The target is a response regulator receiver from Vibrio ishigakensis.

Target sequence: MSKQGHTILVVDDAPANIRLITSYLKNQYRVLAATSGESALQIIKKQNTDLVLLDINMPGMNGFETCERIKSTPESQSLPVILISSSVDEDSVKKSSTVGASYCLQKPLVGEDLLTNIENLLSNK

Starting nanobody, numbered sequentially along the chain: QVQLQESGGGLVQAGGSLRLSCAAAGRTSGIRYMGWFRQAPGKEREFVGTMSLKSGETYYADSVKGRFIISRDNAKNTVYLQMNSLKPEDTAVYYCAALAKLGNTNFFEWYWGQGTQVTVSS

Predicted starting complex, target first:
């Protein structure tokens, strides 16, 4: 586990959700945050990021559109994206696979599970 | 953890039919959905249809609805795609996909087959 080797970008329009997720991750990773899909794309363009946690429900550019932009851009297409959803149903299954997300994380978030799965993803990247 | 193998692709004339199979192996008890996606040359991968393995309910893209039928054989952990009234625009590599729960967590991961070519000649 490297204190400076991996950077996680957390994308959620609600600052409280960003604070919660950051509290799970900050002791083990560098954490960057964005409150919109548009901001997230700017950060990915300008900074090295290793994995994105991306909430689906955001105003404007939602998480599916944001993931699609990340995966359609050659510089970021290999960047792992975990979509965060309140449900895993037929609509979310169709959309998440269509936009190239590798994982879906169903709420509620469990900090230990989040850390374990991020570590596994980064180790296999 | 889950391995998927497609079969049944080939060359068929417009208006014809073809049946694809997808066999799942490995840790199949965690699979919640199995389905089909396709990718035509120069285009992005698109959704074709999916089946909930719990309920058996099926969902289809509008472009194939009424022509394609997903079914399964629970004894063999196999899902099928019956493709009828095929059109040249159905030409693509067809991928089987499965969405499986990772252990006892709220994480779900997509698993993909290697694809099988379907070519519909005019």
């Amino acid at each position: 586990m490297s204190k400076q080797g991996h950077t996680i970008l957390v994308v959620d329009d609600a600052p409280a959700n960003i604070r919660l997720i950051t509290s799970y991750l900050k002791n083990q990773y560098r954490v960057l945050a964005a409150t919109s899909g548009e901001s997230a794309l700017q950060i990915i363009k300008k900074q090295n990021t290793d994995l994105v946690l991306l909430d689906i429900n955001m105003p404007g550019m939602n998480g599916f559109e944001t993931c699609e932009r990340i995966k359609s851009t050659p510089e970021s297409q290999s960047l792992p994206v975990i979509l965060i959803s309140s449900s895993v149903d037929e609509d979310s299954v169709k959309k998440s696979s269509t936009v190239g997300a590798s994982y879906c994380l169903q709420k509620p978030l469990v900090g230990e599970d989040l850390l374990t799965n991020i570590e596994n993803l980064l180790s296999n990247k | 953890q889950v391995q998927l193998q497609e079969s049944g692709g080939g060359l068929v004339q417009a208006g014809g039919s073809l049946r694809l199979s997808c066999a799942a192996a490995g840790r199949t008890s965690g699979i919640r959905y199995m389905g089909w996606f396709r990718q035509a040359p120069g285009k992005e991968r698109e959704f074709v249809g999916t089946m909930s393995l719990k309920s058996g309910e099926t969902y289809y893209a509008d472009s194939v609805k009424g022509r394609f039928i997903i079914s399964r054989d629970n004894a063999k952990n196999t899902v099928y795609l019956q493709m009828n009234s095929l059109k040249p625009e159905d030409t693509a590599v067809y991928y089987c996909a499965a969405l499986a729960k990772l252990g006892n967590t709220n994480f779900f991961e997509w698993y993909w087959g290697q694809g099988t070519q379907v070519t519909v000649s005019s």

All structures and binding outcomes here are predicted by computation, and none has been measured.

The first step makes two replacements in the binder, Tyr59→Phe in CDR2 and Phe107→Gln in CDR3. Tyr59 rests against target Glu90, while Phe107 sits among target Ile82, Leu105, Leu114 and Asn117. Predicted binding is reduced, so the starting design remains the baseline, the best design so far. The variant cannot be placed reliably, but polar glutamine plausibly suits that largely hydrophobic patch poorly.

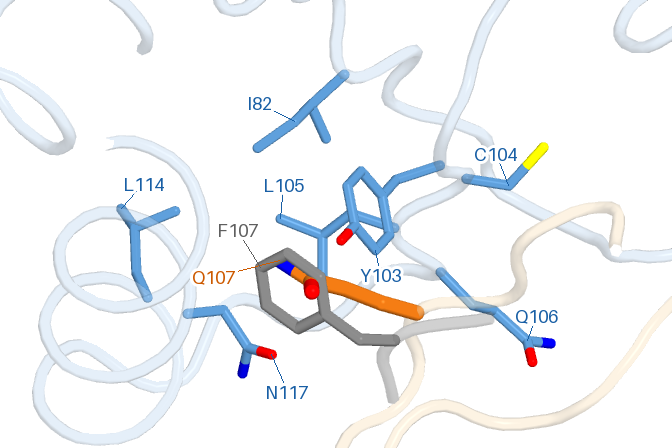
Phe107→Gln near target Ile82, Leu105 and Leu114, overlaid on the baseline pose, with the old side chain gray, the new one orange and target residues blue. Throughout, dashed lines are the polar contacts of just the one model drawn; the discussion ignores those that don't recur across predictions.

Next, Tyr59→Phe, beside target Glu90, is paired with Phe108→Ile. In CDR3, Phe108 touches target Val88 and shares a backbone hydrogen bond with target Cys104. This variant ranks lower, and its binding position is uncertain. Losing either the hydroxyl at 59 or the ring at 108 could be responsible.

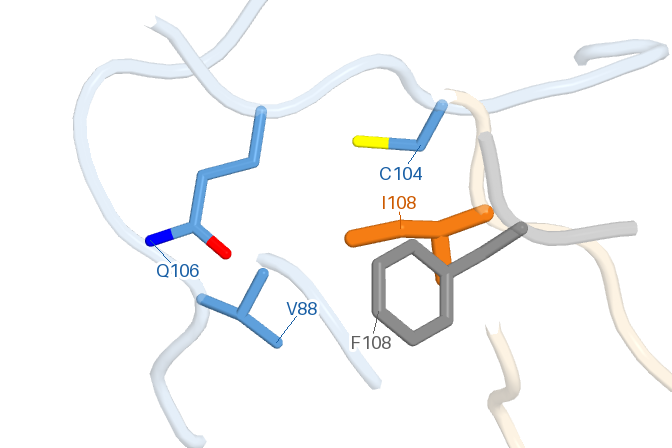
Phe108→Ile beside target Val88, Cys104 and Gln106.

Tyr59→His and Leu99→Gln alter the contact with target Glu90 and a CDR3 contact with target Val93. The modelled interaction gets weaker. No dependable complex emerges, though an amide is probably a poorer partner for valine than leucine is.

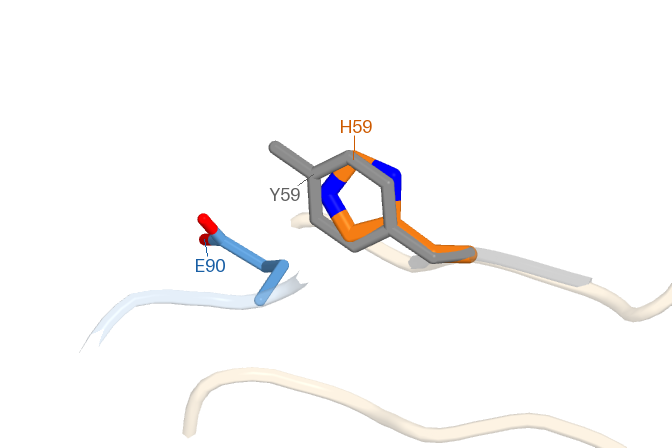
Tyr59→His beside target Glu90, overlaid on the baseline pose.

The next step combines Tyr59→Arg, again at target Glu90, with Glu109→Arg in CDR3, where the glutamate touches and hydrogen-bonds to target Tyr103. Predicted binding is improved, and both replacements enter the baseline. Each arginine keeps its predecessor's neighbor, although the hydrogen bond is lost. Added positive charge may complement the acidic stretch around target Glu90, but neither replacement can be credited alone.

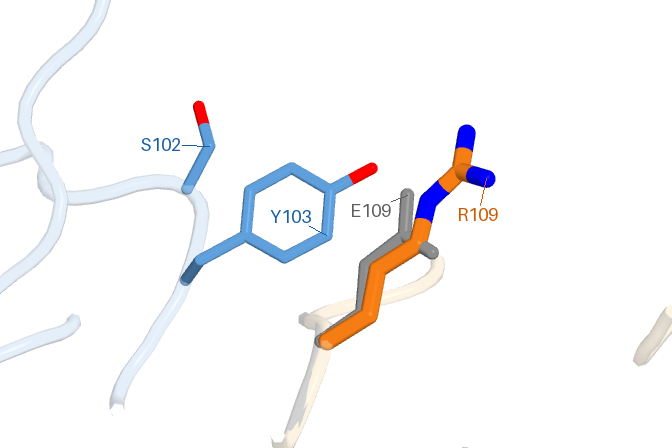
Glu109→Arg beside target Ser102 and Tyr103.

Asn106→Trp and Trp110→Tyr both fall in CDR3. Asn106 hydrogen-bonds to the backbone of target Gln106 and Pro108. Trp110 lies against target Val93 and Ser97 and pairs its backbone with that of target Ser102. The result is far inferior by the score, with no trustworthy placement. One possibility is that a bulky ring cannot reproduce asparagine's close polar fit.

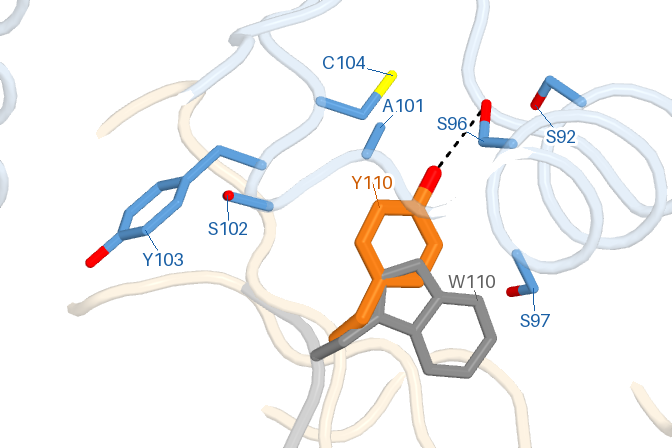
Trp110→Tyr near target Ser96, Ser97 and Ser102.

Thr50→Val changes a CDR2 residue that only grazes target Val93, while Asn106→Tyr changes the partner of target Gln106 and Pro108. The modelled interaction gets much weaker, and its geometry is unresolved. Both variants with a ring at 106 fare badly, which suggests that asparagine matters, though each carries another replacement.

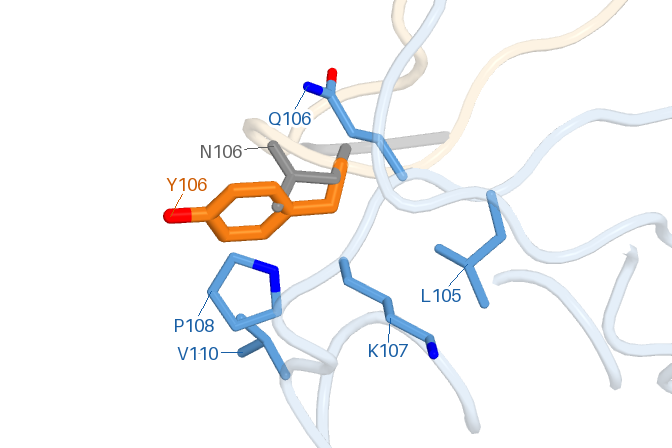
Asn106→Tyr near target Gln106, Lys107 and Pro108.

Phe107→Ser and Phe108→Val exchange the adjacent rings that meet the target's Leu105 patch and its Val88. Predicted binding is greatly reduced. There are no reliable new contacts to inspect, but such small side chains would probably leave hydrophobic surface uncovered.

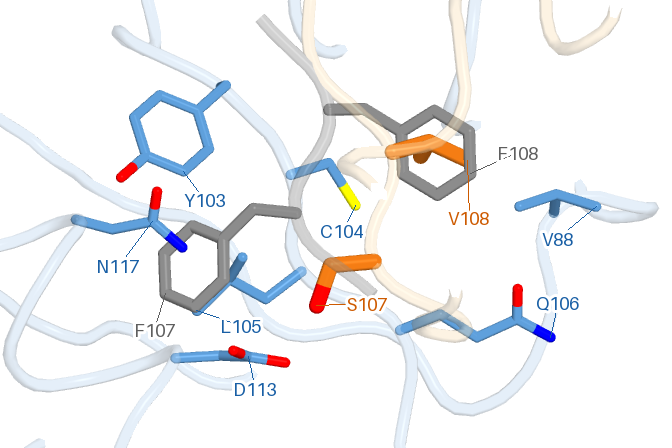
Phe107→Ser and Phe108→Val with target Val88, Leu105 and Asn117.

Another step tries Tyr33→Phe in CDR1 and Glu57→Asp in CDR2. Tyr33 contacts target Asp89, Glu90 and Val93, hydrogen-bonding to the backbone of that glutamate, whose negative charge also lies close to binder Glu57. Predicted binding is essentially unchanged, and the baseline stays. Phe33 loses the hydrogen bond but reaches target Val88, perhaps an even trade, while Asp57 still puts like charges together.

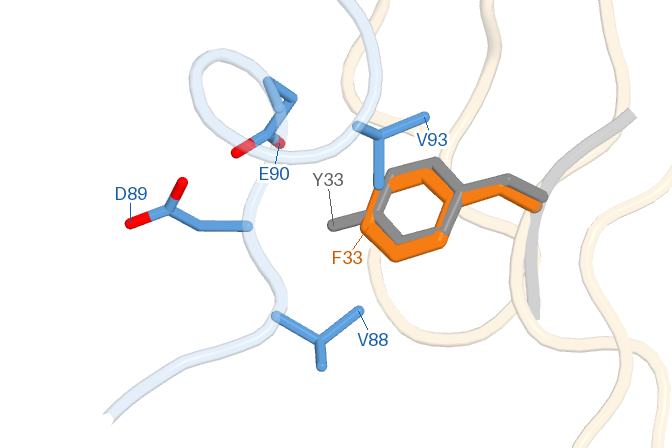
Tyr33→Phe with target Val88, Asp89, Glu90 and Val93.

Phe107→Tyr and Phe108→Trp enlarge the rings facing target Leu105 and Val88, respectively. The design ranks far lower and finds no convincing position on the target. Being aromatic is apparently not enough: the added hydroxyl may be costly to bury, or the indole too large.

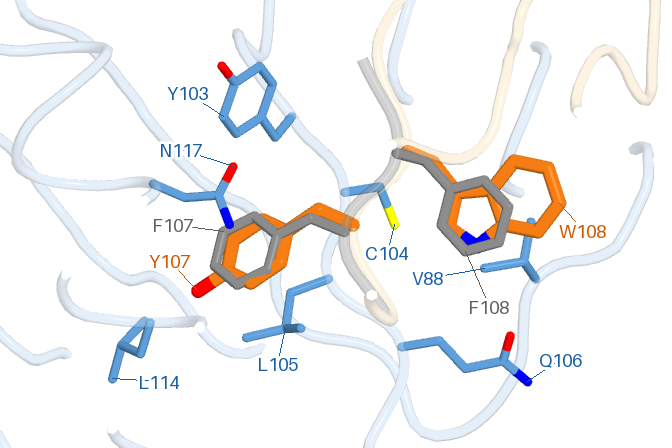
Phe107→Tyr and Phe108→Trp with target Val88, Leu105 and Leu114.

With Phe107→Leu and Arg109→Tyr, the contacts at stake are the target's Leu105 patch and its Tyr103. A large drop in predicted binding follows, leaving the new contacts unclear. Leucine may fill the patch less fully than a ring, and the lost positive charge may also count.

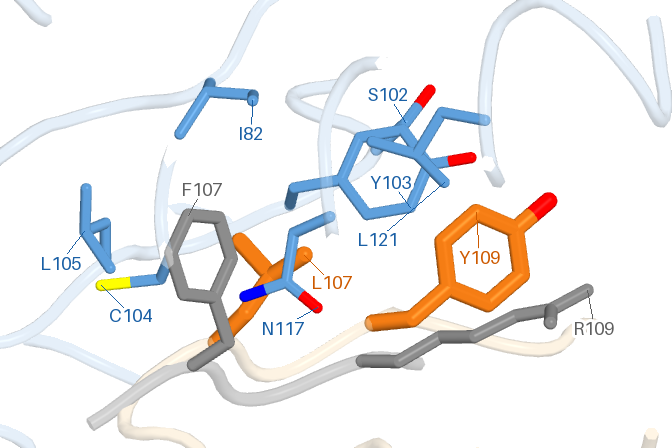
Phe107→Leu and Arg109→Tyr with target Ile82, Tyr103 and Leu105.

Tyr33→Ile and Phe107→His replace the ring beside target Glu90 and Val93 and the ring on the target's Leu105 patch. By the score, this pair is far inferior, and the complex is not modelled with confidence. Histidine may be too polar for the patch, while isoleucine lacks tyrosine's broad face.

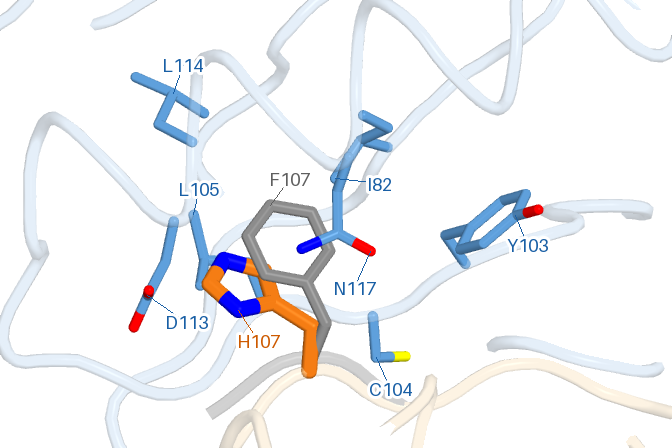
Phe107→His near target Ile82, Leu105 and Leu114, overlaid on the baseline pose.

Ser52→His alters a CDR2 residue in faint contact with target Glu90, and Phe107→Trp alters the ring on the target's Leu105 patch. The variant ranks about level with the baseline and is not kept. His52 makes no consistent contact, while Trp107 retains phenylalanine's partners and adds target Tyr103. The patch seems to accept a larger, mostly nonpolar ring.

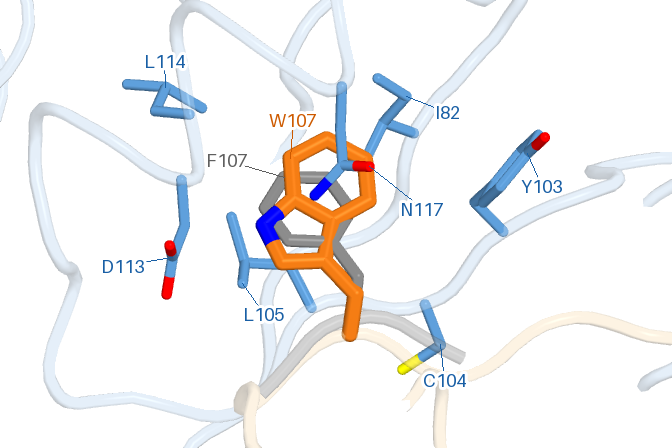
Phe107→Trp among target Ile82, Tyr103, Leu105 and Leu114.

Tyr33→Phe now comes with Trp110→Leu. Both old rings touch target Val93, with Tyr33 also meeting target Asp89 and Glu90, and Trp110 target Ser97 and Ser102. The modelled interaction gets much stronger, and this becomes the baseline. Phe33 again trades its hydrogen bond for contact with target Val88. Leu110 leaves target Val93 and settles against target Ser96, Ser97 and Ser102, keeping the backbone bond.

Elsewhere, the binder's framework Phe37 gains contact with target Val93 and Lys94, and its Leu99 with target Ser92. A smaller residue at 110 may let this target helix sit closer. The earlier neutral result with Phe33 points toward leucine, although the two may act together.

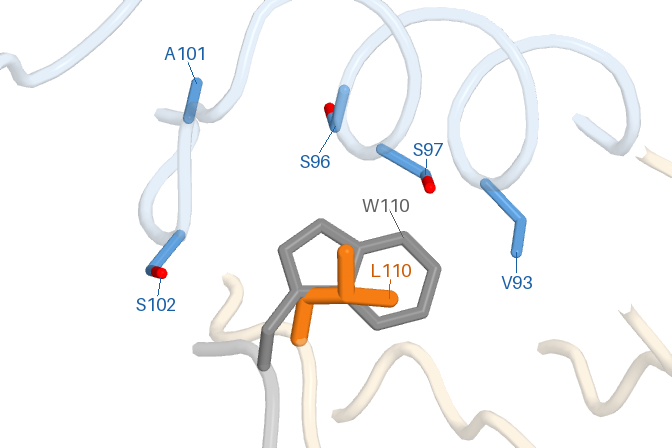
Trp110→Leu beside target Val93, Ser96, Ser97 and Ser102.

Leu99→Phe and Leu110→His change the leucine touching target Ser92 and Val93 and the one against target Ser96, Ser97 and Ser102. Predicted binding is reduced. Phe99 contacts target Val88, Val93 and Cys104, His110 hydrogen-bonds to target Ser96 and Ser97, and binder Leu102 meets target Tyr103. However, binder Phe37 loses target Val93 and Lys94. The rings may hold the helix away from the framework, costing more than the new bonds supply.

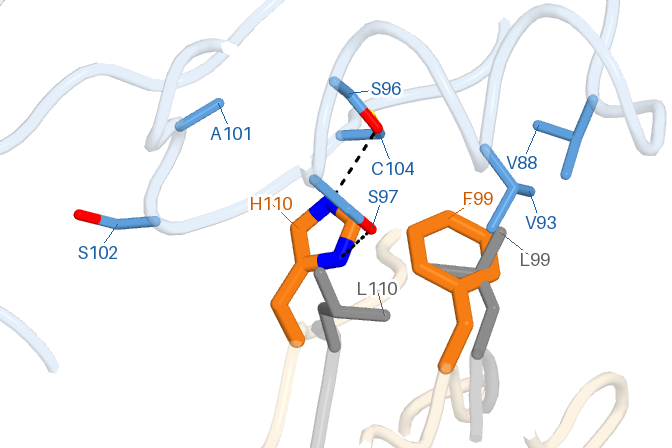
Leu99→Phe and Leu110→His with target Val88, Val93, Ser96 and Ser97.

Glu57→Ser replaces the acid near target Glu90, and Leu99→Met the side chain against target Ser92 and Val93. The design ranks higher, and both are carried forward. Ser57 hydrogen-bonds to target Glu90, while Met99 keeps leucine's partners. Turning charge repulsion into a hydrogen bond is a likely reason, though methionine's flexibility may contribute.

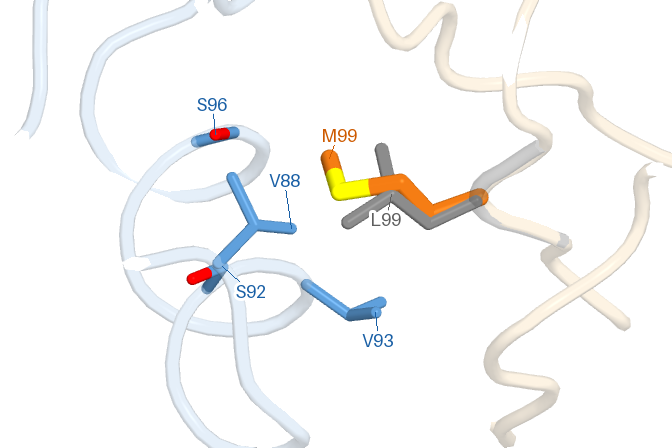
Leu99→Met near target Val88, Ser92 and Val93.

The best design overall carries Tyr33→Phe, Glu57→Ser, Tyr59→Arg, Leu99→Met, Glu109→Arg and Trp110→Leu. It ranks far above the start, and its confidently predicted interface includes a salt bridge from binder Arg59 to target Asp91.

Final sequence: QVQLQESGGGLVQAGGSLRLSCAAAGRTSGIRFMGWFRQAPGKEREFVGTMSLKSGSTRYADSVKGRFIISRDNAKNTVYLQMNSLKPEDTAVYYCAAMAKLGNTNFFRLYWGQGTQVTVSS

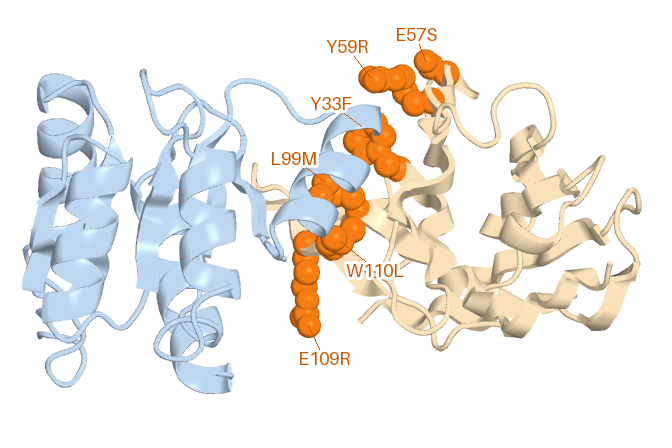
The final complex, with the target pale blue, the binder pale orange and side chains that differ from the start as orange spheres.

Against this target, the predictions favor a CDR3 whose residues 106, 108 and 110 pair with the backbone of target Gln106, Cys104 and Ser102. Along that stretch of the binder, they favor keeping Asn106 for its hydrogen bonds, Phe108 against target Val88, and a large hydrophobic ring at 107, phenylalanine or tryptophan, over target Ile82, Leu105 and Leu114. Around the helix bearing target Val93, the preferred binder surface is nonpolar: Phe33, Phe37, Met99 and a compact Leu110. Near target Glu90 and Asp91, the favored partners are a neutral hydrogen-bond donor at 57 and arginine at 59, with another arginine at 109 against target Tyr103.

The predictions argue against small or polar residues at 107, rings at 106, an acid at 57, and bulk at 99 and 110 that may separate the framework from the helix. Because every step changes a pair of residues, these preferences for single positions remain inferences.